A minibinder for Vibrio YcgF

The surface our binder covers is made of a helix and a neighbouring strand, where hydrophobic side chains lie among charged ones and exposed backbone. It belongs to YcgF, the blue light- and temperature-regulated antirepressor from Vibrio.

Here is the target sequence, possibly a single domain: MPLSRLIYASTMSTECNIDEIDRILASARTHNERNRVSGVLHYSNRYFFQYLEGEMAQVEDTYERIMVDPRHAALRLIDLSVVRERAFGDWTMAYVPESASLAALHQKFCGGEVFDPRSLSLAEALQVFEAFKHCLPTAHCERLRERHVLSTTRLGLGE

And here is the starting binder, 65 residues long, which meets it with two helices: SEARRRAEREKAAYLDLIQGVQDALQDHRNATRGSTDPRDAATREAYRRRILRLMRELVELQLAQ

Predicted starting complex, target first:
């Protein structure tokens, strides 16, 4: 089964507060679980920076929804590639917030205090997402497995 | 070598399609000025279809390998 990888960046005109990020994450996680999409979201300085994986039809459908979403502006498609395996398959949508530990990464690729992912090459974007992968907690994987176990237990309770 | 030249042509075709998506996004913004006016719905739909077609071409290019 061929998997596709989609990397894109977008902007907001005003800073997105934590409640708005939480709503975006909740909506994305629900949609992605249903559609077998996995991904990572980073938000910094009004820029969304996202990595999505799934079958091409589901990735296409997800990007189409982003194109019409008023929260996303100035879209930049950085990559759409066929891949052999998921890099973030344990995550319906991981979130990597702005943090001081990422400052060196931002300086390396953007040359200043402002991280603007729209200017990144594919190779640079992949290096950034690889660095993000090392920031992700393993607890998300445990929660996905706990959800699966609970579903199996619920099926057994009907007897 | 032929293998190197083929890889270069594929990379160039890939980058051209990526740029085509960006050009279509920019053309849409220029044509509508970011408007959500219902009268611009046909224009927005046309750009959406063009972008989705280019995305499918990107995938097809890579599957032809």
């Amino acid at each position: 089964m061929p998997l596709s990888r989609l990397i894109y960046a977008s902007t907001m005109s005003t800073e997105c507060n934590i409640d708005e990020i939480d709503r975006i994450l909740a909506s994305a996680r629900t949609h992605n679980e249903r559609n077998r999409v996995s991904g990572v979201l980073h938000y910094s300085n009004r820029y969304f920076f996202q990595y999505l994986e799934g079958e091409m039809a589901q990735v296409e459908d997800t990007y189409e929804r982003i194109m019409v979403d008023p929260r996303h502006a100035a879209l930049r498609l950085i990559d759409l590639s066929v891949v052999r395996e998921r890099a973030f398959g344990d995550w319906t949508m991981a979130y990597v917030p702005e943090s001081a530990s990422l400052a060196a990464l931002h300086q390396k690729f953007c040359g200043g205090e402002v991280f603007d992912p729209r200017s990144l090459s594919l190779a640079e974007a992949l290096q950034v997402f690889e660095a993000f992968k090392h920031c992700l907690p393993t607890a998300h994987c445990e929660r996905l497995r706990e959800r699966h176990v609970l579903s199996t237990t619920r099926l057994g309770l009907g007897e | 070598s032929e293998a190197r030249r083929r890889a270069e042509r594929e990379k160039a075709a890939y980058l051209d399609l990526i740029q085509g998506v960006q050009d279509a996004l920019q053309d849409h913004r220029n044509a509508t000025r970011g408007s959500t006016d219902p009268r611009d719905a046909a224009t927005r739909e046309a750009y959406r279809r063009r972008i989705l077609r280019l995305m499918r071409e990107l995938v097809e290019l890579q599957l032809a390998q």

All structures are computed, and every verdict on binding is a prediction from a modelled interface, not a measurement. Each trial makes substitutions in the current lead, the best binder so far, and only improvements are carried forward.

1. We begin with L to I at position 25, in the first helix, where leucine rests against the target's L75. The change seems to hurt predicted binding. Isoleucine keeps that contact and also reaches the target's Y63, so the contacts alone don't explain the loss.

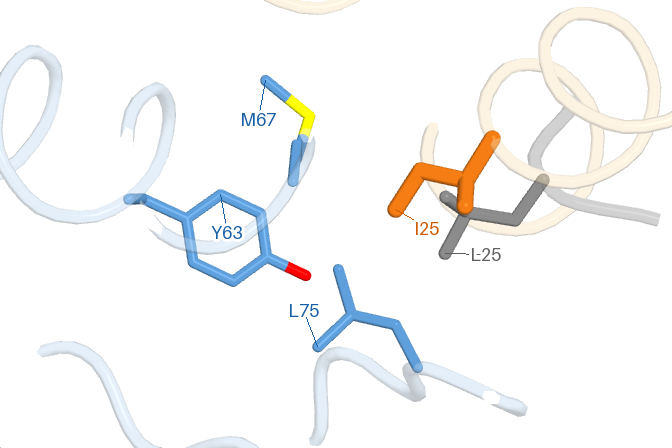
L to I at position 25 beside target Y63, M67 and L75, with the old side chain gray, the new one orange and target residues blue. The close-ups each come from a single predicted structure, whose polar contacts are dashed; some don't hold up in repeat predictions, and the text doesn't count them.

2. Next come V to L at position 59 and Q to E at position 62, in the second helix. Valine touches the target's M56 and L80, and glutamine hydrogen-bonds to its backbone at L80 and V82. Under this pair, predicted affinity goes down sharply. Leucine keeps valine's partners, but glutamate loses the backbone bonds, and the binder's Y14 loses its own to target L80. A likely reason is that glutamate lacks glutamine's hydrogen-bond donor.

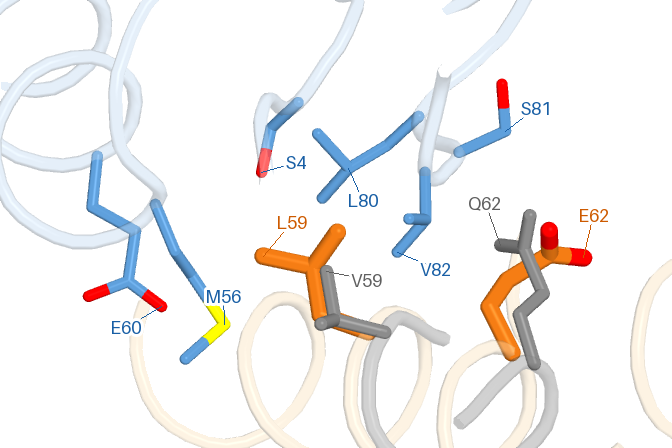
V to L at position 59 and Q to E at position 62, near target M56, L80, S81 and V82.

3. Now take L to F at position 25, again replacing the leucine against the target's L75. In this variant, predicted recognition of the target is poorer than in the current lead. Phenylalanine touches the target's M67 as well as L75. Both replacements add a neighbour yet lose ground, so perhaps leucine's shape simply fits better.

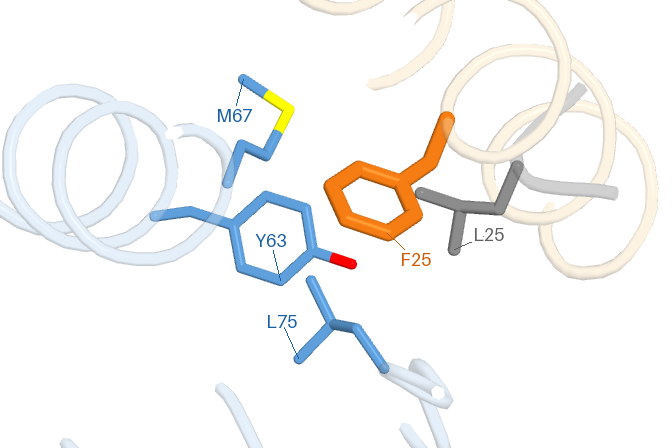
L to F at position 25, with target Y63, M67 and L75.

4. This trial combines L to V at position 52 with M to V at position 55. Leucine lies against the target's E60, E64 and M67, and methionine against its Y63 and L80. The predicted effect on affinity is strongly detrimental. Of those partners only E64 and Y63 remain, and the binder's Q62 loses its bond to target L80. The valines are probably too short to fill the interface.

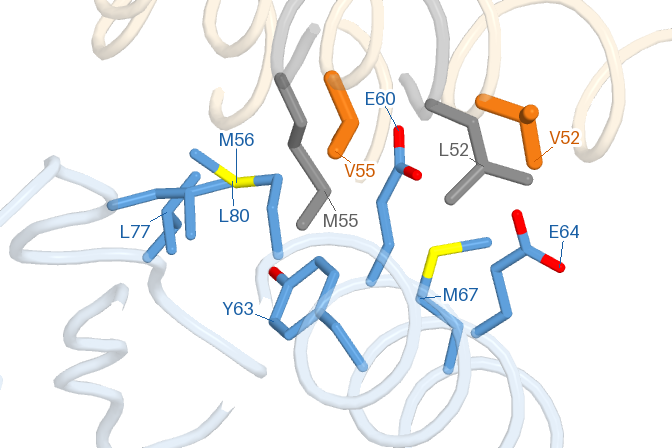
L to V at position 52 and M to V at position 55, facing target E60, Y63, E64, M67 and L80.

5. Here R to L at position 48 joins V to L at position 59. Arginine forms a salt bridge with the target's E64 and touches its M67, while valine meets its M56 and L80. If I had to sum up the prediction in a word, it'd be neutral. The binder's L48 trades the salt bridge for contact with target V68, which may compensate, and its L59 keeps valine's partners. That points to the glutamate as the trouble in trial 2, without proving it.

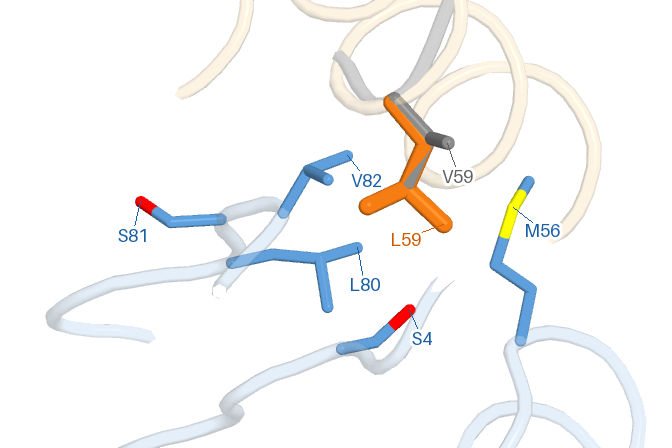
V to L at position 59, near target M56, L80 and S81.

6. Consider Y to F at position 14 with I to E at position 51. Tyrosine hydrogen-bonds to the target's D79 and L80 backbone, and isoleucine touches its M67. If these are introduced, the predicted verdict for binding is impairment. The binder adopts a different pose, with phenylalanine making no steady contact and glutamate bonding to the target's L77 backbone. Either the missing hydroxyl or the charge at a hydrophobic site could be responsible.

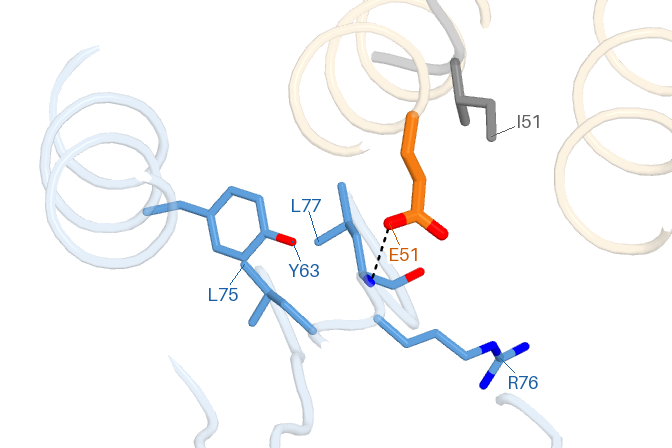
I to E at position 51, with the old binder laid onto the new pose, near target Y63, L75, R76 and L77.

7. We turn to R to E at position 49, where arginine has no steady target contact. The change seems to do nothing for predicted binding. Glutamate finds no partner either, which probably explains why reversing the charge is tolerated.

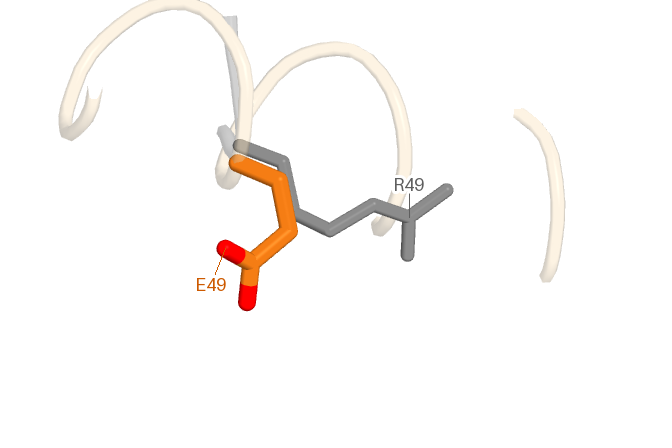
R to E at position 49, with no target residue close enough to draw.

8. Now we have I to Y at position 18 and Q to H at position 62. Isoleucine sits against the target's L77 and D79, and glutamine bonds to its strand backbone. Under these substitutions, predicted affinity goes down steeply. The binder cannot be placed with confidence, so there are no new contacts to interpret. Either ring might fit poorly along the strand.

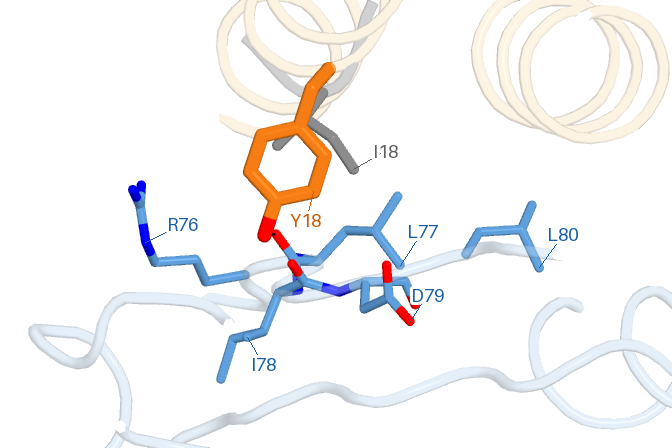
I to Y at position 18, beside target R76 through L80.

9. Next are E to V at position 10 and E to K at position 45, neither glutamate being in steady contact with the target. In this variant, predicted recognition is improved, and it becomes the current lead. The new residues also lack steady contacts, though the binder's Q22 now touches target L77 and bonds to its backbone. That bond also appears in trials 1 and 3, so it is an incomplete explanation. Less negative charge may suit this site's acidic residues.

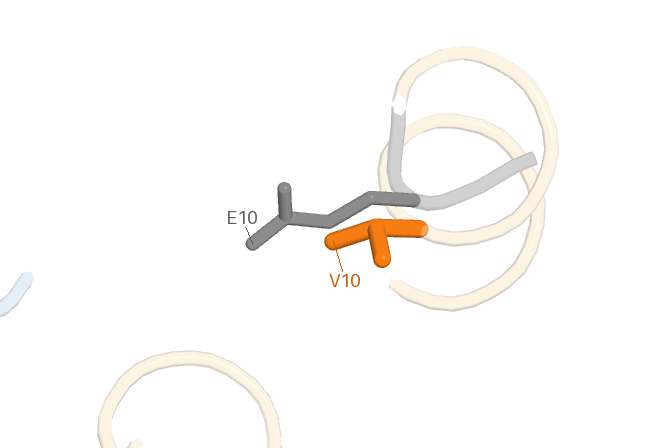
E to V at position 10, with no target residue within drawing range.

10. To that design we add Q to N at position 22 and A to L at position 24. Glutamine touches the target's R76 and L77 and bonds to the latter's backbone, while alanine has no steady partner. The predicted effect on affinity is beneficial, and both are carried forward. Asparagine keeps the same contacts and leucine adds none, leaving the gain unexplained. Possibly the shorter amide gives up less flexibility on binding, but neither substitution is tested alone.

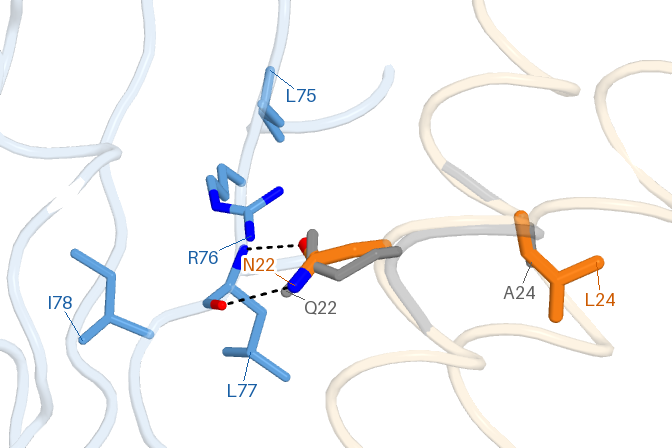
Q to N at position 22 and A to L at position 24, near target L75 through I78.

11. Take V to I at position 10 with R to Y at position 29. Valine has no steady partner, and arginine touches the target's A74. In a word, the prediction is neutral. Isoleucine stays off the target, and tyrosine moves to its A73. The binder's R48 regains its salt bridge to target E64, without evident benefit.

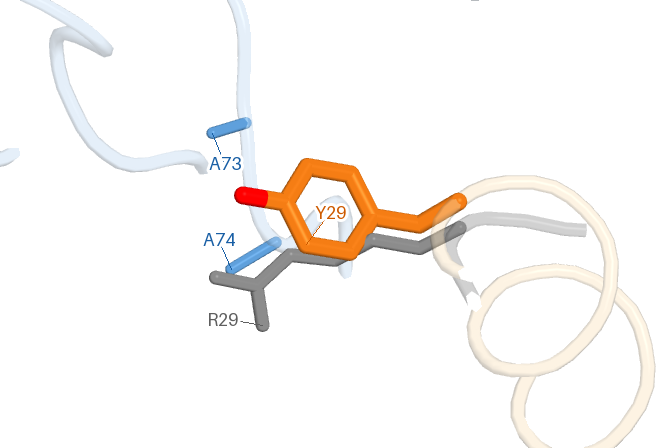
R to Y at position 29, beside target A73 and A74.

12. This trial pairs I to F at position 18 with L to I at position 52. In the current lead, the first touches the target's L77, and the second its E60, E64 and M67. If both are introduced, binding is expected to be impaired. Phenylalanine spreads onto target I78 and D79, isoleucine loses target E64, and the binder's Y14 loses its bond to D79. The ring may crowd the strand, or isoleucine may fill its space less well.

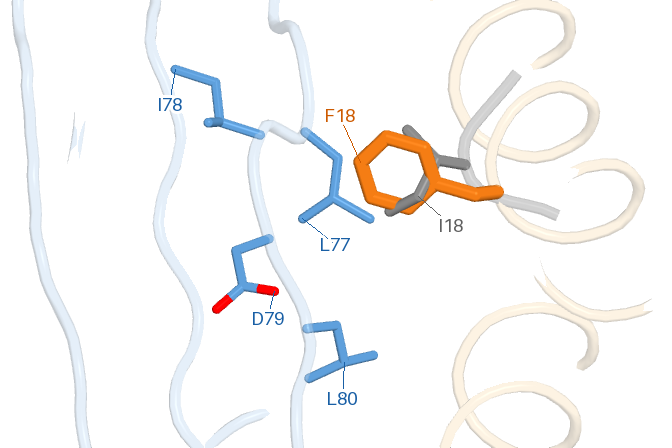
I to F at position 18, with target L77 through L80.

13. Here is R to Y at position 29 alone, replacing the arginine beside the target's A74. The change seems to leave predicted binding where it is. Tyrosine again meets target A73, apparently an even trade, which suggests the isoleucine in trial 11 also matters little.

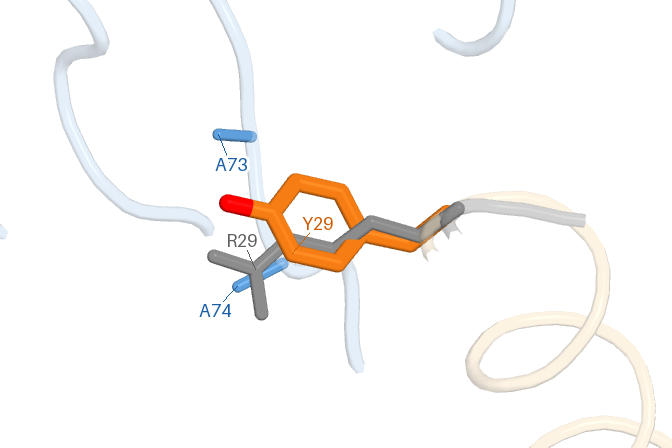
R to Y at position 29, near target A73 and A74.

14. Next is D to R at position 16, where aspartate has no lasting target contact. Under this substitution, predicted affinity holds steady. Arginine has no partner either, so extra positive charge doesn't appear to help everywhere.

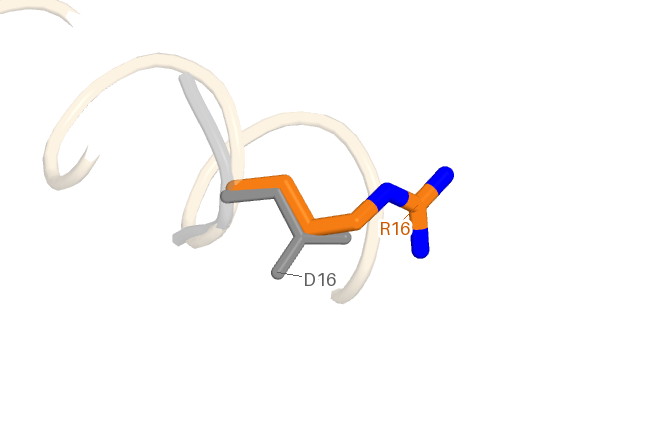
D to R at position 16, with no target residue near enough to show.

15. Now come R to H at position 48 and L to G at position 58. Arginine currently lies against the target's M67 and V68, and leucine against its L80. In this variant, predicted recognition is poorer than in the current lead. Histidine keeps arginine's partners, but glycine loses leucine's. Glycine may leave a gap and loosen the helix, though its effect isn't isolated.

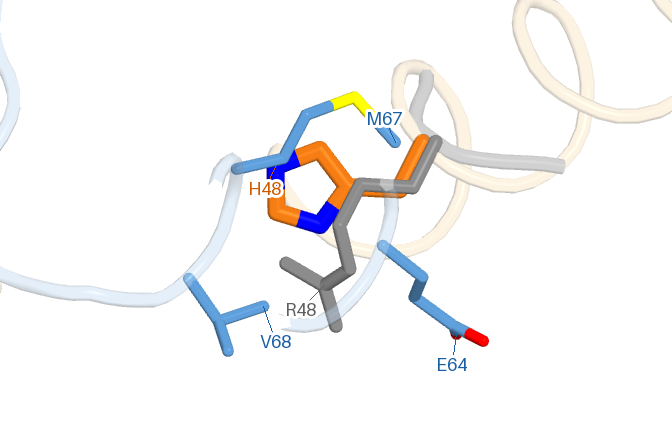
R to H at position 48, facing target E64, M67 and V68.

16. We move to V to Q at position 10, where valine makes no steady contact. As for an effect on affinity, none is expected. Glutamine also stays off the target, so this position probably doesn't need a hydrophobic side chain.

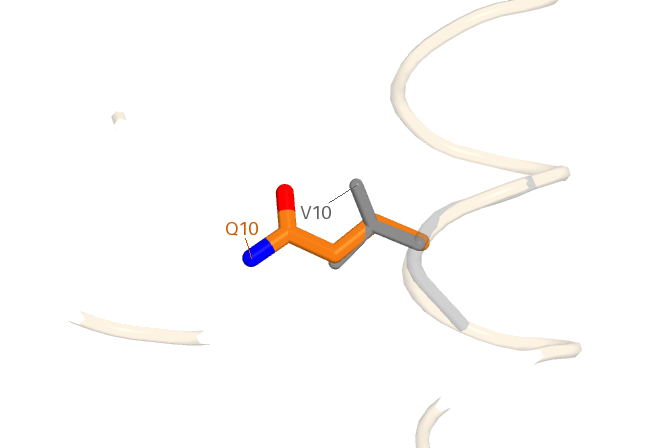
V to Q at position 10, with no target residue close enough to appear.

17. Consider H to S at position 28, where histidine only grazes the target's M67. If I had to sum up the prediction in a word, it'd be better, and this becomes the current lead. Serine has no steady contact, but the binder's R29 gains a hydrogen bond to the target's L75 backbone, while binder L25 leaves target M67. The smaller residue may let its neighbours settle more comfortably.

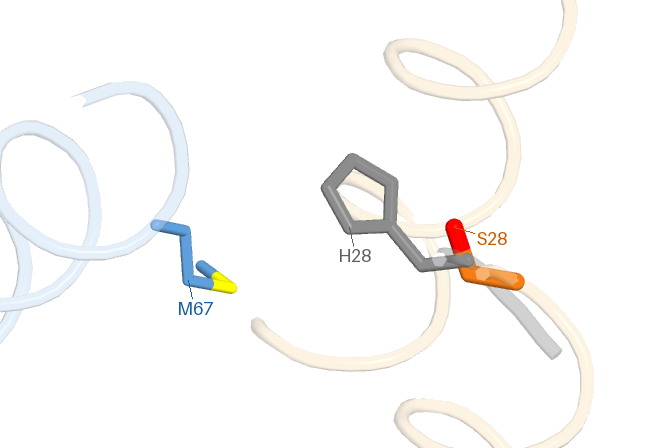
H to S at position 28, near target M67.

The best design overall carries V10, N22, L24, S28 and K45, and is predicted to bind far better than the start, with a confidently modelled interface.

Its sequence is: SEARRRAERVKAAYLDLIQGVNDLLQDSRNATRGSTDPRDAATRKAYRRRILRLMRELVELQLAQ

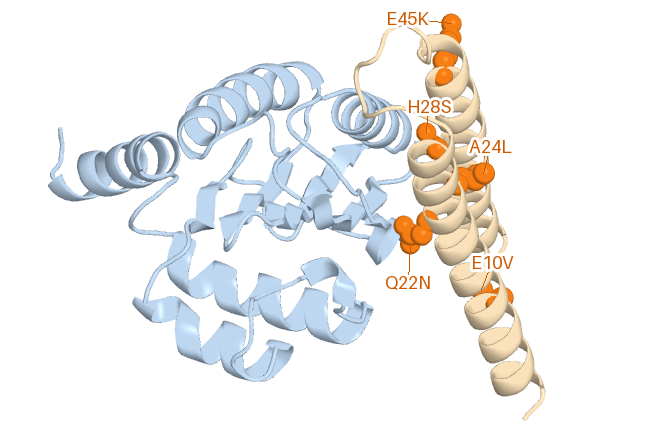
The whole final complex, with the target pale blue, the binder pale orange and side chains that differ from the start as orange spheres.

So what does this target want? Along its strand, the predictions favor hydrogen-bonding side chains: the binder's Y14 to target D79, its N22 to the backbone of target L77, and its Q62 to the backbone of target L80 and V82. The binder's R29 adds a bond to target L75. Alongside these, they favor the binder's aliphatic I18, V21 and L25 over the target's L77 and L75.

On the binder's second helix, the predictions favor hydrophobic side chains with enough reach. Its I51 and L52 cover target M67, its M55 spans target Y63 and L80, and its L58, V59 and L63 gather around target L80 and V82. The binder's R56 pairs with target E60, while a salt bridge from its position 48 appears dispensable. Outside this core, a small serine is favored at binder position 28, and positions 16 and 49 tolerate charge reversal.

The predictions argue against isoleucine or phenylalanine at binder position 25. With less certainty, because these substitutions come in pairs, they also argue against rings at 18, shorter or beta-branched residues at 52 and 55, glycine at 58, negative charge at 51, and losing the hydroxyl at 14 or the amide at 62.